# Interface mutations in a minibinder against a Bacillus tail assembly chaperone

The target was a tail assembly chaperone from Bacillus.

Target sequence: MFFEIEGKEYELKLTYKAISEINKKYKGGAQEIVSVAMLGDLEIFEDAIYYGLLHTEQGFTREKIQDALEKLMEKQVLTQEYIKKVIQEVITDHFFYQATAQKMKAKMLQKVEKENPDSKEMMEELLA

Starting minibinder sequence: LLELFKSSLRERYLDIKSKYPKYAIVAKVVYEVAEEELNKIPDNEEARISLSRIYKAFNDTFDRLTRMAQ

A model of the two together, with the target as the first chain:
Amino acid sequence: MFFEIEGKEYELKLTYKAISEINKKYKGGAQEIVSVAMLGDLEIFEDAIYYGLLHTEQGFTREKIQDALEKLMEKQVLTQEYIKKVIQEVITDHFFYQATAQKMKAKMLQKVEKENPDSKEMMEELLA
Amino acid sequence: LLELFKSSLRERYLDIKSKYPKYAIVAKVVYEVAEEELNKIPDNEEARISLSRIYKAFNDTFDRLTRMAQ
């Protein structure tokens, strides 16, 4: 997916270097990263953008990214749906994290379905 | 710290179970998965930030579940 910053659009993608840096920050590794990512945390959202831009070699600071996010907020584009979409496309769908993310989601849905199949839709809405 | 976070999230589940019985099973599963994920992180000073992040993510999930139930 693409992110607009300083009047230009850049592809967000995680290189090996970016993944190495994220794993240094999140000491609980893929389990911690996936847990916070699937639940829509704002810190991992900003990290998806920051580390997703590293391949451009533009040197975007956290401040510049936050300025871009403030513009999206002013336009009412920065919704929970947008935040989750960015995290999903950059992090949880990435081959490095995808298996862990799928296992956690499947576990939550299976646990709900085992106890009451009618609650599965509610869990899917919570996780969407 | 770990036991404090687990206790806090358990209270969030019990509150939803009491107030919104239709959502009790979803809240129970959220808590059970939160407990499992928290238990994977060492309860020491180096890991405190990781524990806090996981705790915050699940606590925010209970906030969303509450909004769904209202």
């Amino acid at each position: 997916m693409f992110f607009e910053i300083e009047g230009k659009e850049y592809e967000l993608k995680l290189t090996y270097k970016a993944i190495s840096e994220i794993n240094k920050k999140y000491k609980g590794g893929a389990q911690e990263i996936v847990s916070v990512a699937m639940l829509g945390d704002l810190e991992i959202f900003e990290d998806a953008i920051y580390y997703g831009l590293l391949h451009t070699e533009q040197g975007f600071t956290r401040e510049k990214i936050q300025d871009a996010l403030e513009k999206l907020m002013e336009k009412q584009v920065l919704t929970q749906e947008y935040i989750k979409k960015v995290i999903q496309e950059v992090i949880t769908d990435h081959f490095f994290y995808q298996a862990t993310a799928q296992k956690m989601k499947a576990k939550m849905l299976q646990k709900v379905e085992k106890e009451n199949p009618d609650s599965k839709e509610m869990m899917e809405e919570l996780l969407a | 710290l770990l036991e404090l976070f687990k206790s806090s999230l358990r209270e969030r589940y019990l509150d939803i179970k009491s107030k919104y019985p239709k959502y009790a099973i979803v809240a129970k599963v959220v808590y059970e998965v939160a407990e499992e994920e928290l238990n994977k992180i060492p309860d020491n000073e180096e890991a405190r930030i990781s524990l806090s992040r996981i705790y915050k993510a699940f606590n925010d999930t209970f906030d969303r579940l509450t909004r769904m139930a209202q």

All structures and binding outcomes here were computed, and none was tested by experiment.

## 1. Position 54

The first variant had valine in place of Ile54, a residue in the binder's third helix that lay against target Glu32. It was predicted to bind about as well as the starting design, which remained the running best. Valine kept the contact, and binder Ser50 gained a hydrogen bond to the backbone of target Lys27. Isoleucine's extra carbon apparently contributed little.

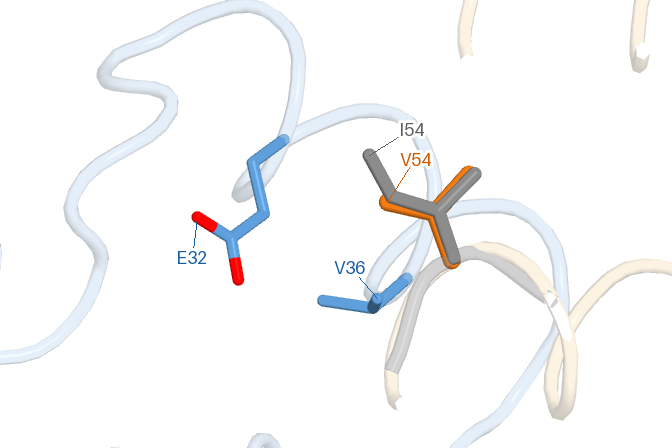
Valine (orange) in place of Ile54 (gray), with target Glu32 and Val36 (blue). Throughout, dashed lines are the polar contacts of just the one model drawn; the text follows the consensus of the predictions, so the two can differ.

## 2. Position 40

Glycine was put in place of Lys40, in the binder's second helix. The lysine had touched and hydrogen-bonded to target Gln31 while sitting near the like charge of target Lys107. The modelled interface was about as good as before, and the mutation was not kept. Gly40 made no lasting contact, and binder Phe58 parted from target Met104. Relief of charge repulsion may have offset these losses.

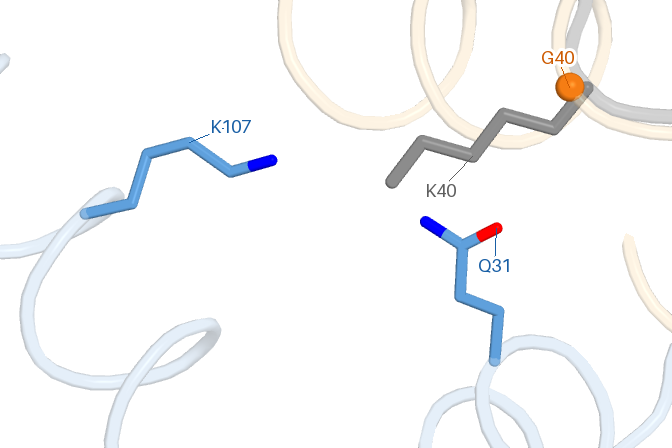
Glycine in place of Lys40, with target Gln31 and Lys107.

## 3. Position 40

Leucine in place of Lys40 gave the same site, beside target Gln31, a nonpolar side chain. Predicted binding again hardly changed, so the running best stayed as it was. Leucine rested against Gln31 without a hydrogen bond. Together with the glycine variant, this suggested that the lysine offered little net benefit.

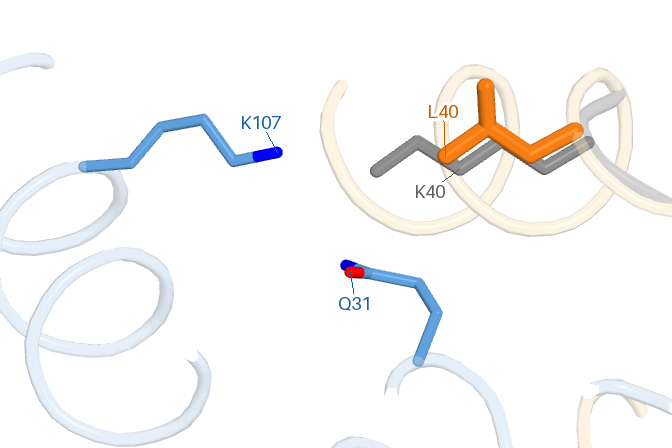
Leucine in place of Lys40, with target Gln31 and Lys107.

## 4. Positions 53 and 56

This variant carried alanine in place of Arg53 and glutamate in place of Lys56, both in the third helix. Arg53 had formed salt bridges with target Glu32 and Glu43, touched target Tyr26 and hydrogen-bonded to the backbone of target Lys25. Lys56 had paired with target Asp41.

The modelled interaction became far weaker than in the running best. Neither new residue held a contact, and the binder shifted on the target. Removing positive charge opposite an acidic patch while adding a negative one was the likely cause, although the mutations could not be judged separately.

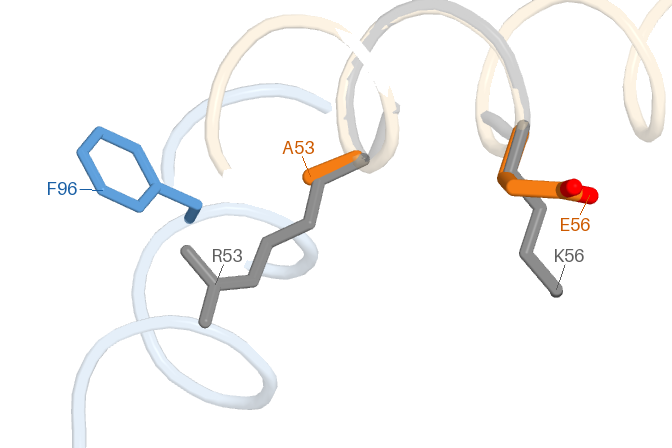
Alanine in place of Arg53 and glutamate in place of Lys56, with target Phe96 and the earlier binder overlaid on the new pose.

## 5. Positions 50 and 53

Leucine in place of Ser50 was combined with proline in place of Arg53. In the third helix, the serine had hydrogen-bonded to target Glu32, also a salt-bridge partner of the arginine. The variant was predicted to bind far worse. The binder moved, bringing Leu50 against target Phe96 and Pro53 against target Asp93, Phe96 and Tyr97. Neither side chain could replace the polar bonds, and proline may also have disturbed the helix.

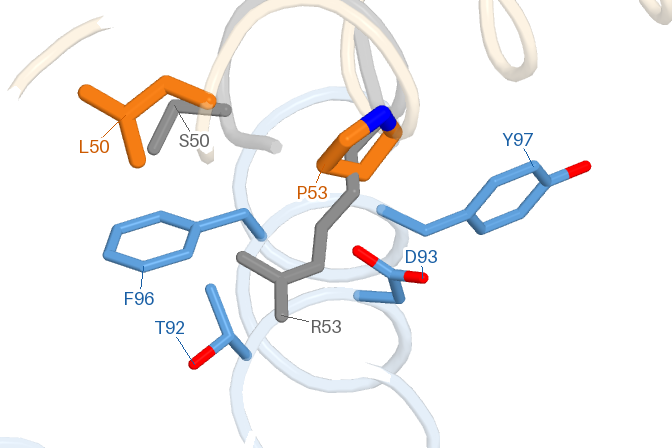
Leucine in place of Ser50 and proline in place of Arg53, with target Asp93, Phe96 and Tyr97 and the earlier binder overlaid on the new pose.

## 6. Position 57

Tryptophan was introduced in place of Ala57, whose methyl group on the third helix had nestled against target Val36 and Leu39. The modelled interface deteriorated. In a shifted pose, Trp57 met target Tyr97, Ala101, Met104, Lys105 and Met108, while binder Ser50 lost its bond to target Glu32. The ring probably did not fit the original site, and its new contacts did not make up for the move.

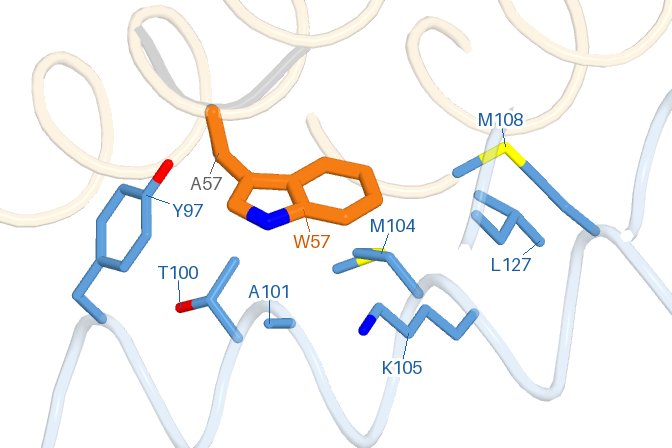
Tryptophan in place of Ala57, with target Tyr97, Ala101, Met104, Lys105 and Met108 and the earlier binder overlaid on the new pose.

## 7. Position 50

A single mutation put histidine in place of Ser50, the hydrogen-bond partner of target Glu32. Predicted binding was far worse than for the running best. Histidine still bonded to Glu32 and also touched target Gly28, but binder Arg53 lost close packing with target Glu43, as did binder Ile25 with target Val112. Crowding was plausible, though the contacts did not clearly explain so large an effect.

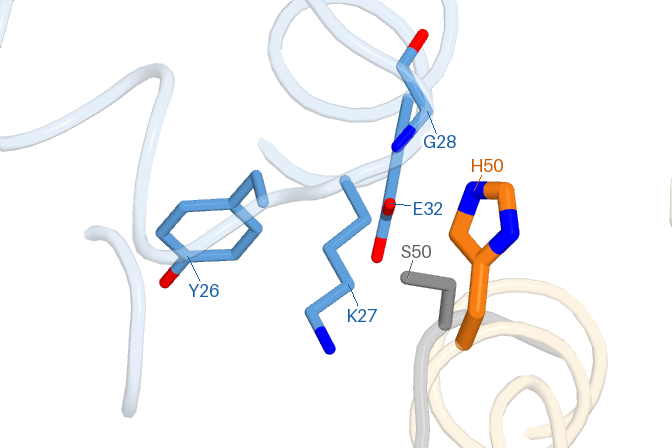
Histidine in place of Ser50, with target Tyr26, Lys27, Gly28 and Glu32.

## 8. Positions 29 and 53

This variant had tryptophan in place of Val29 and tyrosine in place of Arg53. Val29, in the second helix, had sat among target Met108, Lys111, Val112 and Met123, while Arg53 had bridged target Glu32 and Glu43. The modelled interface deteriorated sharply.

With the binder displaced, Trp29 lost the methionines and reached toward target Glu115, Asn116 and Ser119. Tyr53 bonded to the backbone of target Asp93 and lay against Phe96, Tyr97 and Thr100. Excess bulk at position 29, lost charge at position 53, or both could have been responsible.

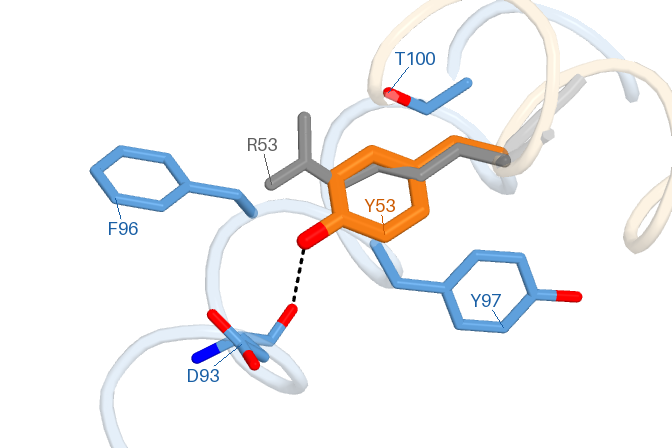
Tyrosine in place of Arg53, with target Asp93, Phe96, Tyr97 and Thr100 and the earlier binder overlaid on the new pose.

## 9. Positions 28 and 53

Glycine in place of Lys28 accompanied lysine in place of Arg53. Lys28, in the second helix, had formed a salt bridge with target Glu115, as Arg53 had with target Glu32 and Glu43. The modelled interaction got much weaker. Gly28 made no stable contact, and Lys53 kept target Tyr26 and Glu43 but lost Glu32 and the backbone bond to Lys25. Lysine may be unable to match arginine's broad hydrogen-bonding group, but glycine, which removed a salt bridge and tends to loosen helices, could equally have been the cause.

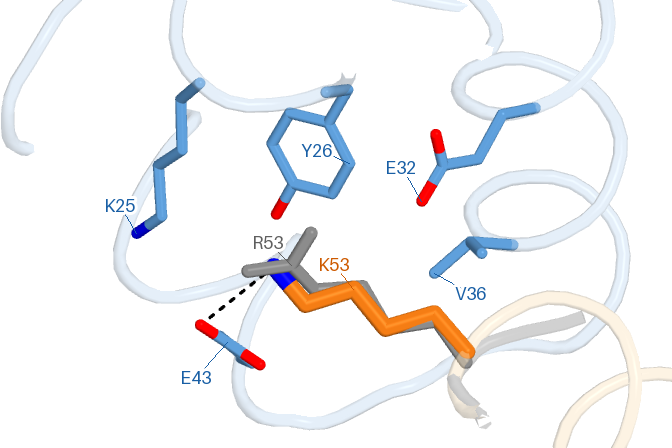
Lysine in place of Arg53, with target Lys25, Tyr26, Glu32 and Glu43.

## 10. Position 25

Lysine was put in place of Ile25, a second-helix residue that had rested on target Val112, Glu115 and Asn116. This variant was predicted to bind much worse. The lysine touched only Asn116 and formed no salt bridge with Glu115, suggesting that the site needed compact nonpolar packing more than an extra charge.

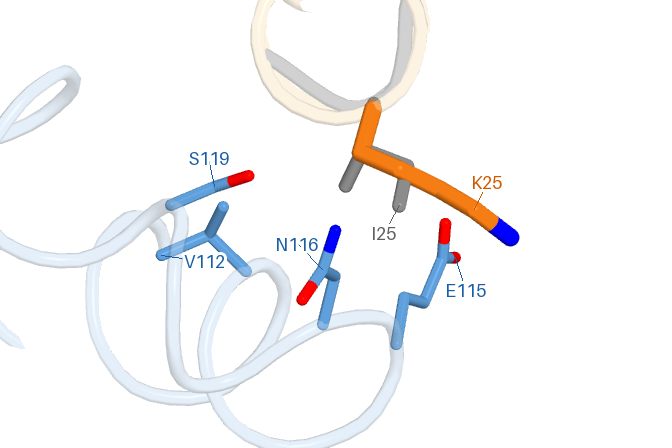
Lysine in place of Ile25, with target Val112, Glu115, Asn116 and Ser119.

## 11. Position 47

Histidine was put in place of Ala47, a binder loop residue that had made no lasting contact with the target. The modelled interface improved, and this variant became the running best. His47 lay against target Lys27, binder Ile41 reached target Gly28, and binder Ser50 gained hydrogen bonds to the backbone of both target residues. Closer engagement of this target loop probably outweighed the loss of packing between binder Arg53 and target Glu43.

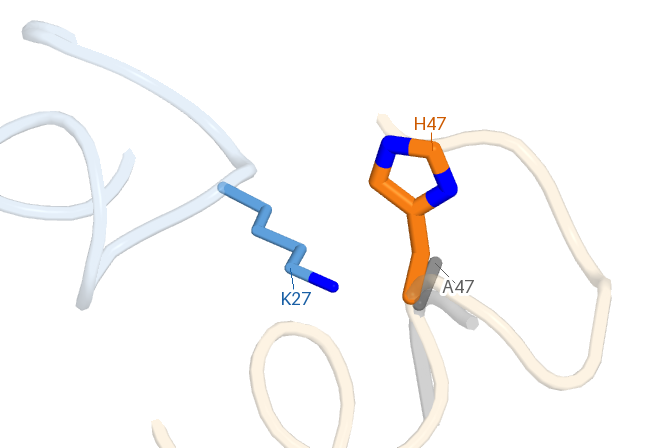
Histidine in place of Ala47, with target Lys27.

## 12. Positions 28 and 58

With His47 carried forward, asparagine was put in place of Lys28 and leucine in place of Phe58. Lys28 had paired with target Glu115, and Phe58, in the third helix, had touched target Leu39 and Met104. Relative to the new running best, the modelled interaction was far weaker. Asn28 held no contact, and Leu58 kept only Leu39. The Met104 contact had been lost harmlessly in variant 2, which pointed toward the missing salt bridge, although neither mutation was tested alone.

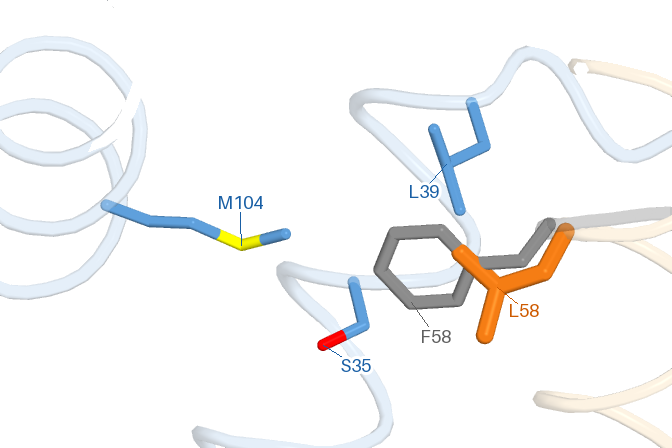
Leucine in place of Phe58, with target Ser35, Leu39 and Met104.

## 13. Position 50

Glutamate was introduced in place of Ser50, which by now hydrogen-bonded to target Glu32 and to the backbone of target Lys27 and Gly28. A large deterioration of the modelled interface followed. Glu50 found no stable partner, the pose changed, and the second helix lost salt bridges to target Lys111 and Glu115. Repulsion from target Glu32 probably added to the difficulty of fitting a larger residue here.

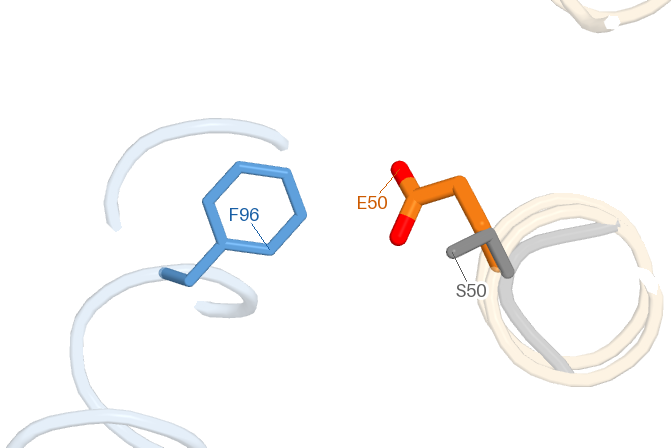
Glutamate in place of Ser50, with target Phe96 and the earlier binder overlaid on the new pose.

## 14. Positions 54 and 57

This variant had tryptophan in place of Ile54, which had touched target Glu32, and asparagine in place of Ala57, which had faced target Val36 and Leu39. It was predicted to bind far worse. Trp54 spread over target Gln31, Glu32, Ser35 and Met104, and Asn57 kept alanine's partners, but binder Lys40 and Ile41 lost target Gln31 and Gly28, respectively. The tryptophan may have wedged the surfaces apart, or the polar amide may have suited its nonpolar neighbors poorly.

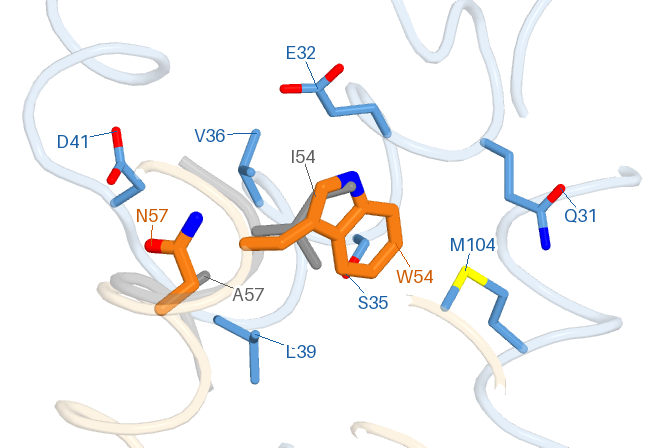
Tryptophan in place of Ile54 and asparagine in place of Ala57, with target Gln31, Glu32, Ser35, Val36, Leu39 and Met104.

## 15. Positions 53 and 56

Methionine in place of Arg53 and serine in place of Lys56 changed the residues that had paired with target Glu32, Glu43 and Asp41. The modelled interaction weakened greatly. Met53 settled against target Gln31, Glu32 and Ser35, while Ser56 had no consistent contact. Unlike variant 4, this one added no negative charge, so losing the salt bridges may have been enough to do the damage.

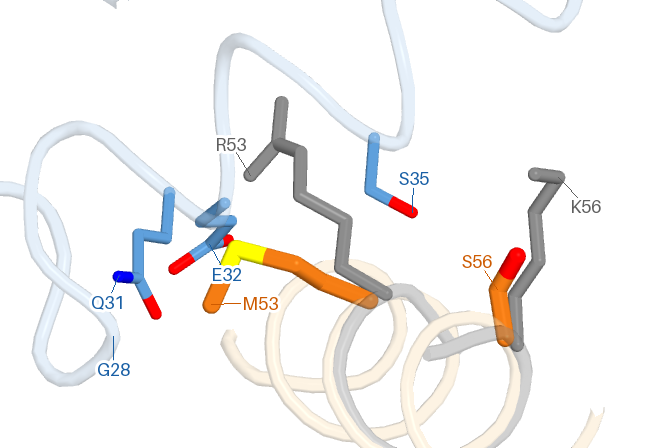
Methionine in place of Arg53 and serine in place of Lys56, with target Gln31, Glu32 and Ser35 and the earlier binder overlaid on the new pose.

## 16. Positions 46 and 64

Tyrosine in place of Glu46 was paired with aspartate in place of Arg64. Glu46, in the binder loop, had only grazed target Lys27. Arg64, in the third helix, had bonded to the backbone of target Leu39 near the like charge of target Lys84.

Predicted binding stayed about level, and neither mutation was kept. Tyr46 leaned on target Lys27, whereas Asp64 merely brushed target Gln80 and Leu126. Either both changes mattered little or their effects cancelled.

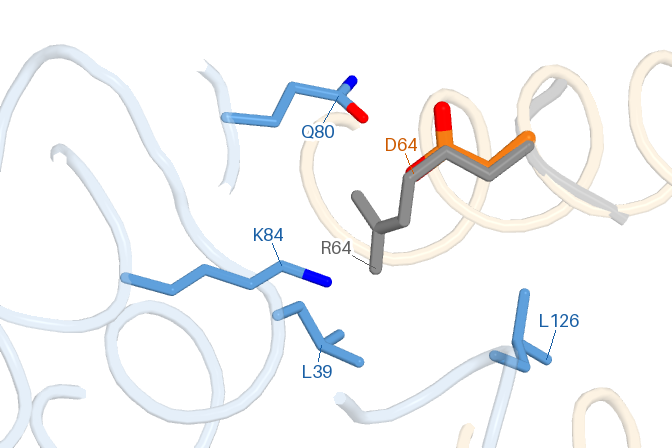
Aspartate in place of Arg64, with target Leu39, Gln80, Lys84 and Leu126.

## 17. Positions 56 and 64

Arginine was put in place of Lys56, the partner of target Asp41, and glutamine in place of Arg64, which had bonded to the backbone of target Leu39. The modelled interaction got stronger, making this variant the running best.

Arg56 formed salt bridges with both target Asp41 and Glu43, while Gln64 rested on target Leu126 and no longer set a positive charge near target Lys84. Binder Glu37 also gained a hydrogen bond to target Ser35. Wider charge pairing and reduced repulsion were both plausible reasons, and their shares could not be separated.

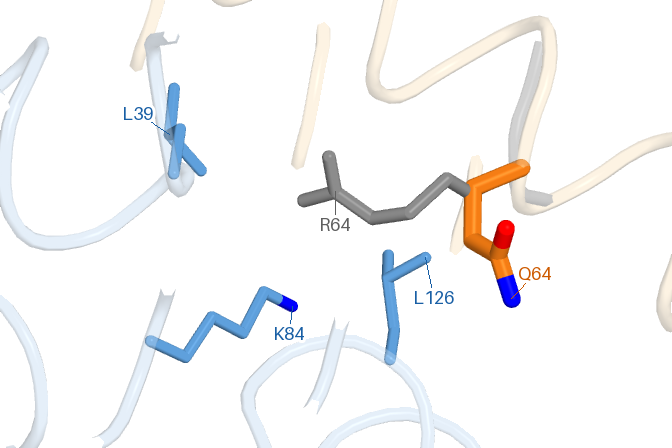
Glutamine in place of Arg64, with target Leu39, Lys84 and Leu126.

## The resulting design and what the predictions favored

The best design overall was variant 17, with histidine in place of Ala47, arginine in place of Lys56 and glutamine in place of Arg64. It was predicted to bind far better than the starting design, and its interface was modelled with confidence.

Final sequence: LLELFKSSLRERYLDIKSKYPKYAIVAKVVYEVAEEELNKIPDNEEHRISLSRIYRAFNDTFDQLTRMAQ

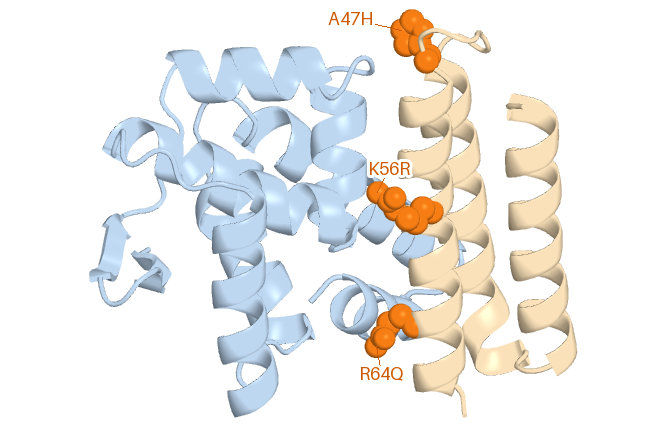
The final complex, with the target in pale blue, the binder in pale orange and side chains that differ from the start as orange spheres.

On the binder's second helix, the predictions favored compact nonpolar residues, Ile25 and Val29, against the target surface around Val112. Binder Lys28, Glu32, Glu36 and Glu37 bordered this patch with salt bridges to target Glu115, Lys111 and Lys107. In the binder loop, histidine at position 47 was favored against target Lys27.

On the third helix, the predictions favored a small hydrogen-bonding serine at position 50 and arginines at 53 and 56 facing target Glu32, Asp41 and Glu43. The best design also had a small Ala57 and an aromatic Phe58 against target Leu39, and a neutral Gln64 against target Leu126. Position 40 tolerated glycine or leucine, and position 54 accepted valine.

The predictions argued against larger residues at binder positions 50 and 57 and against lysine at 25. With less certainty, because these mutations came in pairs, they also disfavored tryptophan at 29 or 54, any of the tested replacements for Arg53, and loss of positive charge at 28 or 56.